# Teaching a small protein to hold a lysine-rich edge

The target is a restriction endonuclease type IV Mrr domain-containing protein from *Aquibacillus halophilus*, possibly one domain of it. The site poses a mixed chemical problem. Greasy target side chains such as L133, I143, I145, M150 and V152 lie among lysines, including K136, K142, K146 and K154, and stretches of exposed backbone can pair with a strand. A binder must satisfy all three.

Target sequence: MMFSKKLDSFFKRHYPQKKEPIINEIDQMNEAEFKELLYHLFKQKGYYVKYISNSNDRGADLFLSRGNDKVVVQAIHNYDNIEISVVNEIASVADYYKANDKWIITNRHFTEAATLQANKKRVRLINQDELLLLLKAYNTAKIKIKDKVMEVNKGQN

The starting binder is a minibinder that uses two main elements. Its helix 1 lays W14, V17, Y20 and L23 on the target, with D13 and E16 facing the target's K136. Its strand 5, residues 71 to 82, pairs with target backbone on both sides of residue 148.

Starting design: MTAAEYIEERFRDWLEVVFYEHLGELVVDIGDDAVVYYDERTGLVLARFYVLTNEGYYRVDIRAQYDPEEDDFEVERLVIDELPLN

Folding the sequences together gives this model.
């Protein structure tokens, strides 16, 4: 899996020069670069990932498959918070691709109305905060734990 | 940036992932009082962090091996101890 030159530079910049907000660099991406970022994030999480080539007017960008999970993903690179209409659109697209899950991923946040509608329509929303966690997981994948070395002590004393 | 500072930054991001994925907790802050020791001759890393989440406050102790040529880490011990909030 090779990154584009711009994406490779993005990951390298954030691991000795981490004084600038990572989200500003995501904001500078174009839509194709944002989709490529998501492609690699989900491949590392163990999904089979495919770009949706018939995506004009459909509102889905990626298809993910892992075990019984079949997911359509809409990637929204935007300057503003995501409104309810986007949630309504992807809810209808999942049937076309016979997916059992639908996700919207953005570099921004969702309005309260969009969040409420996503609950009703069973659309998973991944906002800026969760996107940053996905990036951190990708960038720290080489920090490996041997089996049974984690000890968590809660509630003592 | 020193090697110890680089290692600290890598572990700061990693700890956010650890608390979310293994404990179901969101990190609010990791204190600026972290301690990282790195021995370049052996690759040994010893680190301590103080982590505040939406659920608790923790002291985290890490023992690891770092390979600077491959930029990879093998965590050999990870201890997360909940501390009282006062």
């Amino acid at each position: 899996m090779m990154f584009s030159k711009k994406l490779d530079s993005f990951f390298k910049r954030h691991y000795p020069q981490k004084k600038e907000p990572i989200i500003n660099e995501i904001d500078q991406m174009n839509e194709a670069e944002f989709k490529e970022l998501l492609y690699h994030l989900f491949k590392q999480k163990g999904y089979y990932v495919k770009y949706i080539s018939n995506s004009n007017d459909r509102g889905a960008d990626l298809f993910l498959s892992r075990g019984n999970d079949k997911v359509v993903v809409q990637a929204i690179h935007n300057y503003d918070n995501i409104e309810i209409s986007v949630v309504n659109e992807i809810a209808s697209v999942a049937d076309y691709y016979k997916a059992n899950d639908k996700w919207i991923i953005t570099n921004r946040h969702f309005t309260e109305a969009a969040t409420l509608q996503a609950n009703k329509k069973r659309v998973r929303l991944i906002n800026q905060d969760e996107l940053l966690l996905l990036l951190k997981a990708y960038n720290t994948a080489k920090i490996k734990i041997k089996d049974k070395v984690m000890e968590v002590n809660k509630g003592q004393n | 940036m020193t090697a110890a500072e680089y290692i600290e930054e890598r572990f700061r991001d990693w700890l956010e992932v650890v608390f979310y994925e293994h404990l179901g907790e969101l990190v609010v802050d990791i204190g600026d009082d972290a301690v990282v020791y790195y021995d370049e001759r052996t690759g040994l890393v010893l680190a301590r962090f103080y982590v505040l989440t939406n659920e608790g406050y923790y002291r985290v102790d890490i023992r690891a091996q770092y390979d600077p040529e491959e930029d990879d880490f093998e965590v050999e011990r990870l201890v997360i101890d909940e501390l009282p909030l006062n």

Every structure and every binding outcome below is computed, not measured, and whether any of these designs really binds is unknown. Each step changes the best design so far.

## Step 1: W14→F, E70→D, E76→V

In helix 1, W14 packs on the target's T140, I143 and I145. E70, in the loop before strand 5, makes a backbone hydrogen bond to the target's K142, and E76 in strand 5 only grazes V149. The combination is strongly disfavored by the calculation, so the starting design stays. Yet the modelled contacts at all three positions look the same as before. They don't explain the result, and the trio can't say which mutation matters.

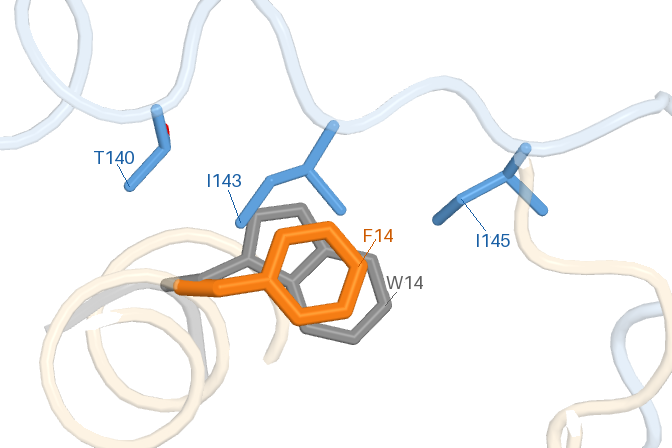
W14→F beside the target's T140, I143 and I145, with the old side chain gray, the new one orange and the target blue. Throughout, dashed lines are the polar contacts of just the one model drawn; the text goes by what most predictions agree on, which may be fewer bonds.

## Step 2: E82→V

E82 sits at the end of strand 5. Its backbone pairs with the target's N153, while its side chain hydrogen-bonds to the backbone of G155. The mutation is predicted to be tolerated, with no real change, and is not carried forward. V82 keeps the backbone pairing, loses the side-chain hydrogen bond and rests on the target's K154. Perhaps the new nonpolar contact makes up for the lost polar one.

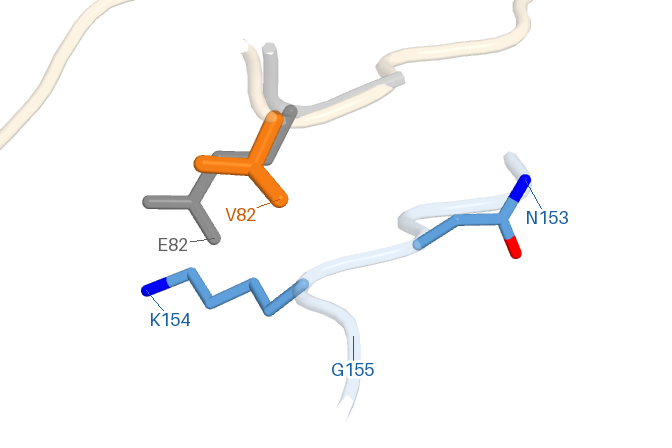
E82→V near the target's N153, K154 and G155.

## Step 3: E9→Q, R10→L, V17→G

All three positions are in helix 1. E9 lightly touches the target's P16, R10 packs on Y15 and hydrogen-bonds to the backbone of N139, and V17 packs on K136 and A137. Together the changes are predicted to be severely damaging, and the starting design remains the best. The model no longer places the binder confidently, so there are no new contacts to read. Glycine has no side chain to replace valine's packing, which may contribute, but the three effects can't be separated.

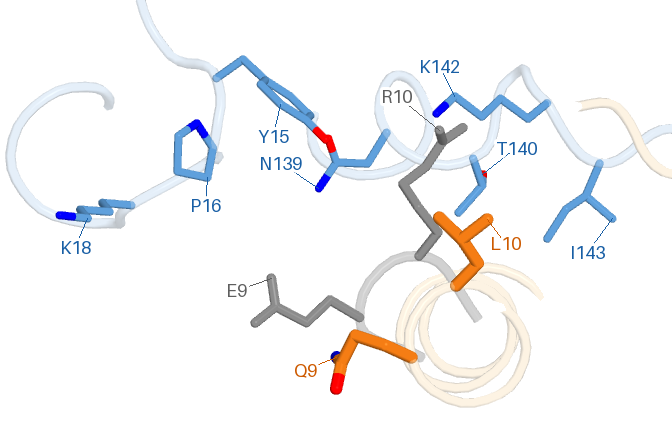
E9→Q and R10→L near target residues including Y15, P16, N139 and I143.

## Step 4: Y20→L

Y20, further along helix 1, packs its ring on the target's L133. Leucine here is predicted to bind far worse, and tyrosine stays. The docked arrangement is lost with this one mutation. Since leucine is also greasy, hydrophobicity alone seems not to be enough; the larger aromatic ring is probably part of what this spot needs.

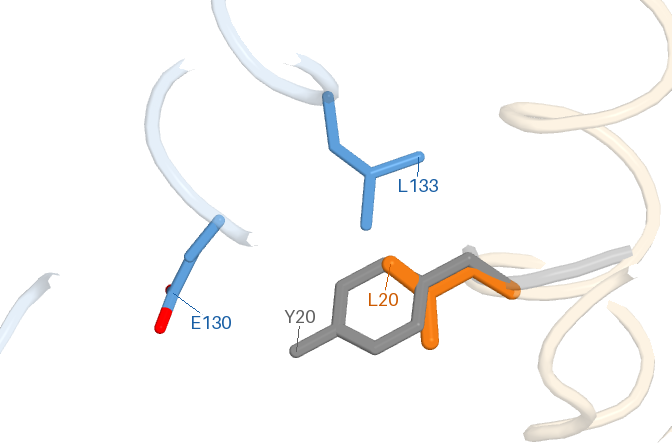
Y20→L, laid onto the earlier design's pose, with the target's E130 and L133.

## Step 5: E9→F

E9 returns, this time alone. It has only a slight contact with the target's P16. Phenylalanine is heavily disfavored by the calculation, and glutamate is kept. No reliable placement survives. So small a contact doesn't explain so large a loss, and the cause stays open.

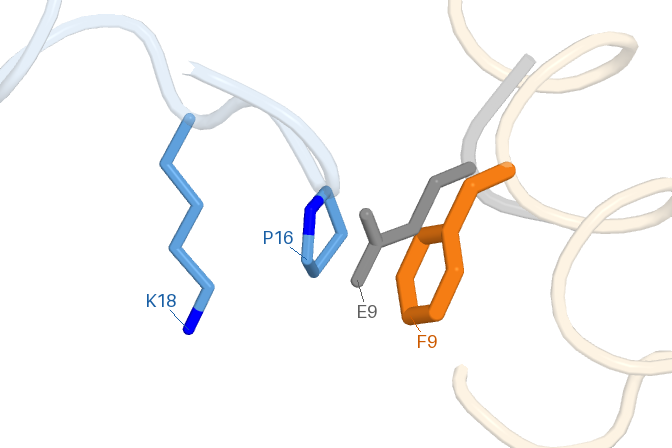
E9→F near the target's P16 and K18.

## Step 6: Y6→S, E74→K, I80→N

Y6, near the start of helix 1, packs on the target's P16. In strand 5, E74 packs on K146, and I80 pairs through its backbone with E151 and N153 while its side chain covers V152. This set is predicted to be very damaging and is dropped, with the binding arrangement no longer defined. One likely contributor is polar asparagine replacing a greasy side chain against valine, though the other two changes may matter as well.

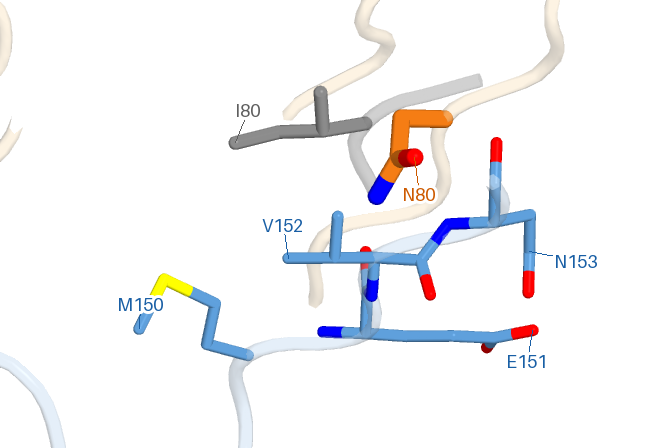
I80→N, laid onto the earlier design's pose, near the target's M150, E151, V152 and N153.

## Step 7: F73→L, L78→I, D81→E

These three lie along strand 5. F73 packs on the target's I143 and L78 on M150, and both also pair with target backbone. D81 hydrogen-bonds to N153. The calculation strongly disfavors the trio, and the best design so far is unchanged. The replacements are chemically similar to the originals, yet the predicted pose dissolves. Side-chain size and shape may matter here, but which position is sensitive remains unknown.

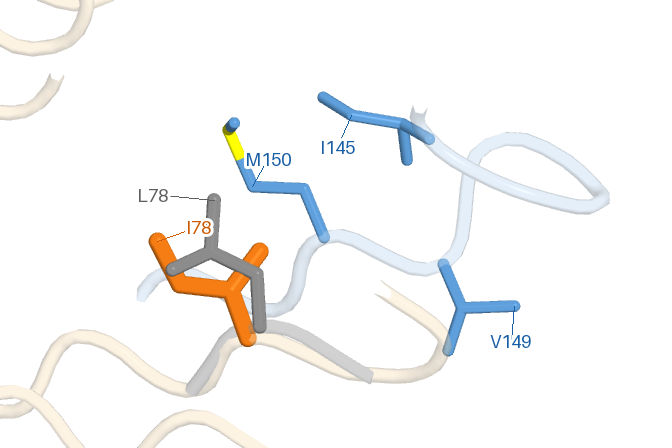
L78→I near the target's I145, V149 and M150.

## Step 8: I80→H

Here I80 changes by itself, against the same target V152 and with the same strand pairing at stake. Histidine is predicted to bind far worse, so isoleucine stays. Again the model finds no dependable pose. A polar ring is a poor substitute for a greasy side chain facing valine, which is the probable reason.

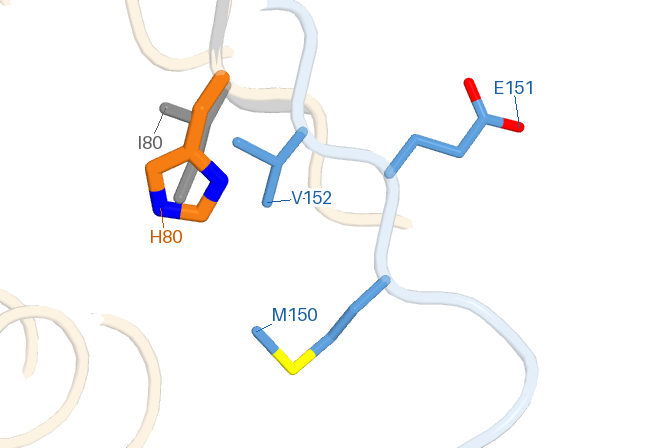
I80→H near the target's M150, E151 and V152.

## Step 9: D72→A

D72, near the start of strand 5, makes only faint contact with the target's K142. The mutation is predicted to be advantageous, and A72 is carried forward in the new best design. Alanine now packs on K142. Binder E76 also gains a contact with K146, while R77 loses its salt bridge with E151. Although an acid near a lysine sounds ideal, D72 formed no salt bridge; a small nonpolar side chain may sit better against the lysine's carbon chain.

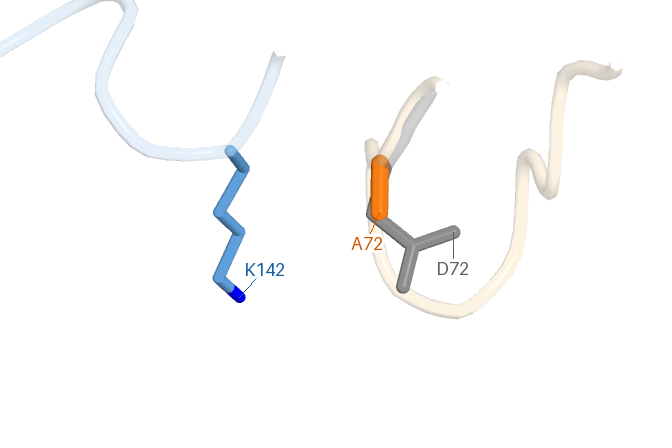
D72→A near the target's K142, with the old binder laid onto the new pose.

## Step 10: R10→M, L23→W, D81→N

In the best design so far, the R10 side chain hydrogen-bonds to the backbone of the target's N139, L23 packs on V152, and D81 hydrogen-bonds to N153. The set is predicted to make next to no difference, and it is set aside. M10 packs on T140, K142 and I143, W23 spreads over M150, V152 and K154, and N81 keeps its hydrogen bond. The pose shifts, however, and E70 and A72 lose their contacts with K142, which may cancel the gains.

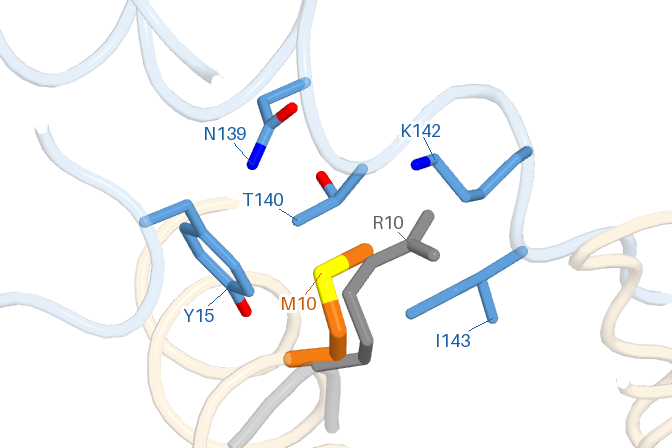
R10→M near target residues including N139, T140, K142 and I143.

## Step 11: R10→M

Now the helix 1 mutation stands alone, giving up the hydrogen bond to the target's N139 backbone. It too comes out level with the best design so far, which keeps R10. M10 again packs on T140, K142 and I143, and again the pose moves and A72 leaves K142. Exchanging a polar contact for greasy ones appears roughly even here.

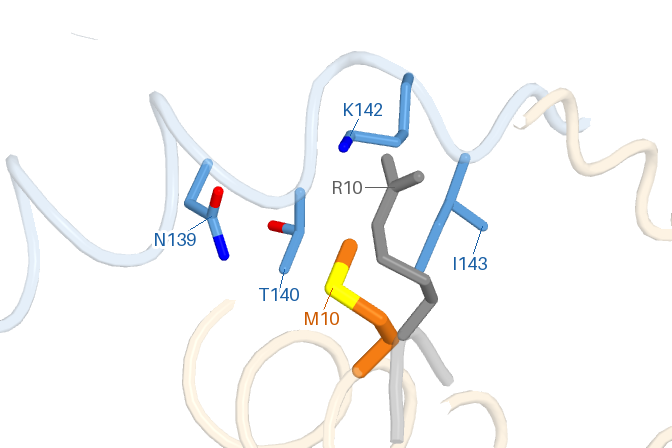
R10→M near the target's N139, T140, K142 and I143.

## Step 12: D13→Y, V28→E, V75→R

D13 in helix 1 forms a salt bridge with the target's K136. V28 in strand 1 just reaches R13, and V75 in strand 5 pairs with the backbone of K144 and K146 and packs on K144 and I145. The trio is predicted to be highly damaging, leaving the best design as it was. No trustworthy interface remains. Arginine among lysines invites charge repulsion, a plausible factor, but the loss of D13's salt bridge can't be separated from it.

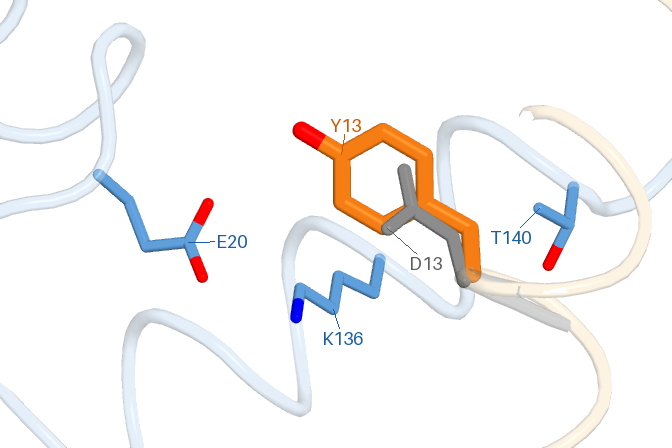
D13→Y, laid onto the earlier design's pose, near the target's E20, K136 and T140.

## Step 13: Y20→D

Y20 still packs on the target's L133. Aspartate is sharply disfavored by the calculation, and tyrosine is retained. The model can't settle on a binding position. A small charged side chain offers little to leucine, which probably explains the loss.

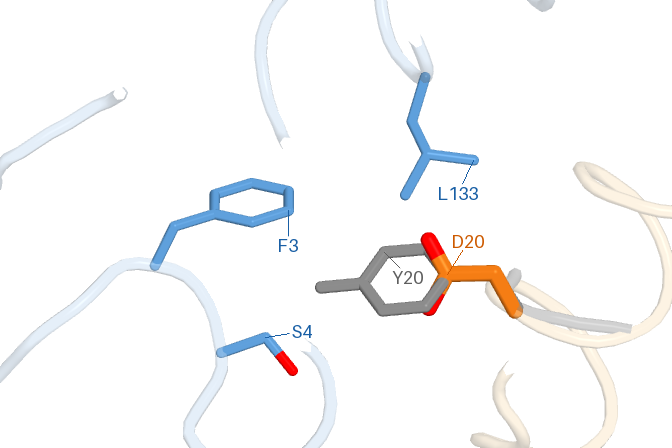
Y20→D, laid onto the earlier design's pose, near the target's F3, S4 and L133.

## Step 14: L26→Q, V75→I, E76→L

L26, in the loop after helix 1, brushes the target's L133. V75 pairs with K144 and K146, and E76 packs on K146. Together the mutations are predicted to bind worse, though a pose survives, and they are not kept. I75 adds packing on I143 but loses its pairing with K146. Q26 has no lasting contact, L76 barely meets V149, and R77 regains its salt bridge with E151. With gains and losses mixed, the contacts don't single out a cause.

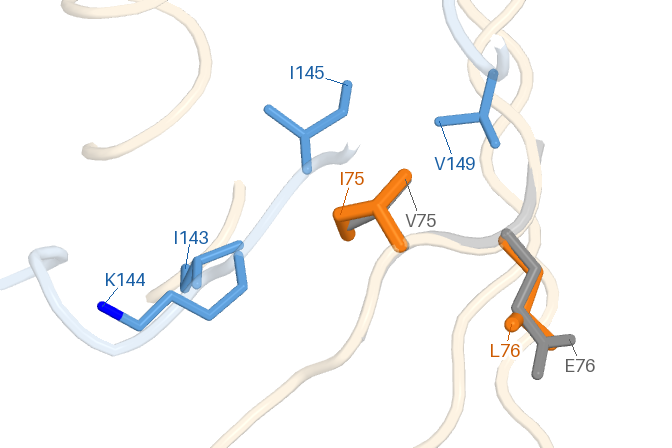
V75→I and E76→L near the target's I143, K144, I145 and V149, with the old binder laid onto the new pose.

## Step 15: F73→Q

F73 alone is changed here. Its ring packs on the target's I143, and its backbone pairs with K142 and K144. Glutamine is predicted to be severely damaging, so F73 remains. The pose falls apart in the model. Polar glutamine is a weak partner for isoleucine, the likeliest reason.

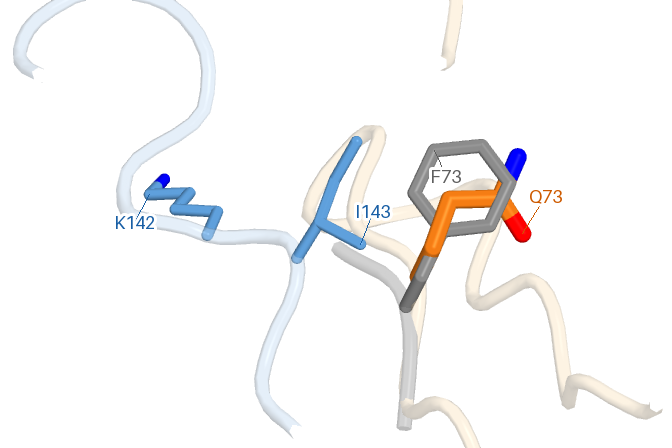
F73→Q, laid onto the earlier design's pose, near the target's K142 and I143.

## Step 16: A72→G

A72 packs on the target's K142. Glycine is predicted to bind worse, and alanine stays. G72 scarcely touches K142, and E76 loses its contact with K146, although R77 regains its salt bridge with E151. The missing methyl group is the simplest explanation.

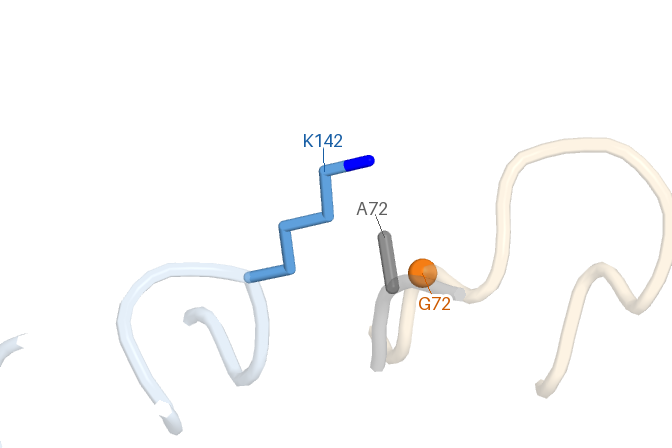
A72→G near the target's K142.

## Step 17: Y6→M, R10→M, E76→V

Y6 has no lasting target contact in the best design so far, R10 hydrogen-bonds to the N139 backbone, and E76 packs on K146. This combination is predicted to bind better, and all three mutations are carried forward. M6 packs on the target's F11, and M10 on F10, F11, Y15 and I143. In the shifted pose, I7 reaches L7 and F11, while A72 loses K142 and E74 loses K146. Greasy methionines meeting aromatic rings may drive the gain, but the trio leaves the credit shared.

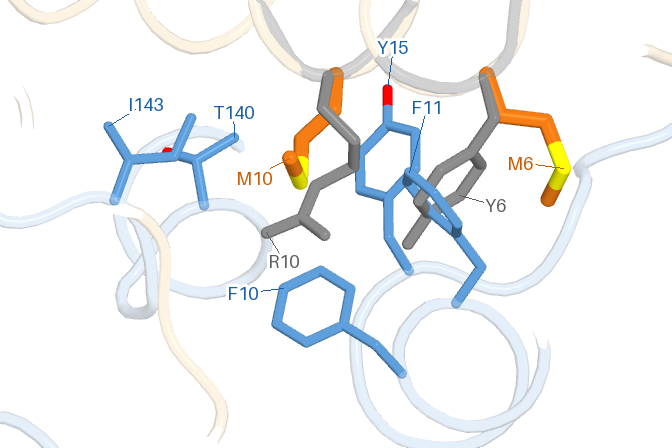
Y6→M and R10→M near the target's F10, F11, Y15, T140 and I143, with the old binder laid onto the new pose.

## The resulting design

The overall best carries Y6→M, R10→M, D72→A and E76→V, and is predicted to bind far better than the start.

Final design: MTAAEMIEEMFRDWLEVVFYEHLGELVVDIGDDAVVYYDERTGLVLARFYVLTNEGYYRVDIRAQYDPEEDAFEVVRLVIDELPLN

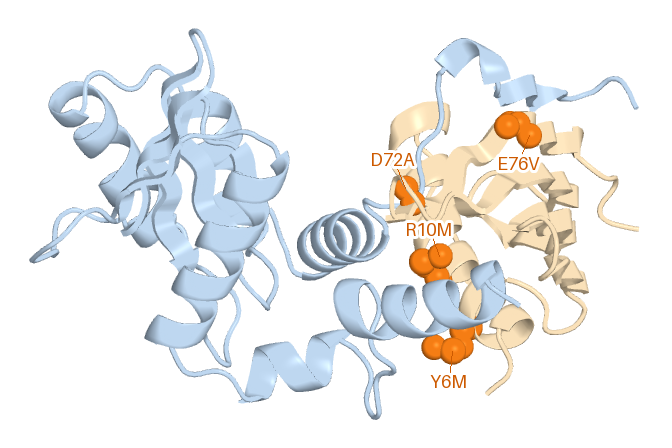
The whole final complex, with the target pale blue, the binder pale orange and the side chains that differ from the start shown as orange spheres.

## What this target wants from a binder

The predictions favor a greasy helix face. Position 20 needs an aromatic ring against the target's L133, since both leucine and aspartate fail there alone. Methionine at position 10 is neutral by itself, but it belongs to the winning combination with M6, where both meet the target's phenylalanines. Position 9 is best left as glutamate, for reasons the contacts don't reveal.

On strand 5, the predictions favor phenylalanine at 73, over I143, and isoleucine at 80, over V152; a polar replacement alone ruins either one. Position 72 wants something small and nonpolar: alanine outranks both aspartate and glycine. The strand's end is more forgiving, with glutamate and valine about equal at 82.

Other lessons are less certain. D13 and E16 face K136 with suitable charge, but D13 was changed only in company and E16 never. W14, V17 and L78 likewise changed only within losing groups. V76 appears in both a losing and a winning set, so its own effect is unknown.

What to avoid, then, is polarity where the target is greasy, and the assumption that an acid near a lysine must help.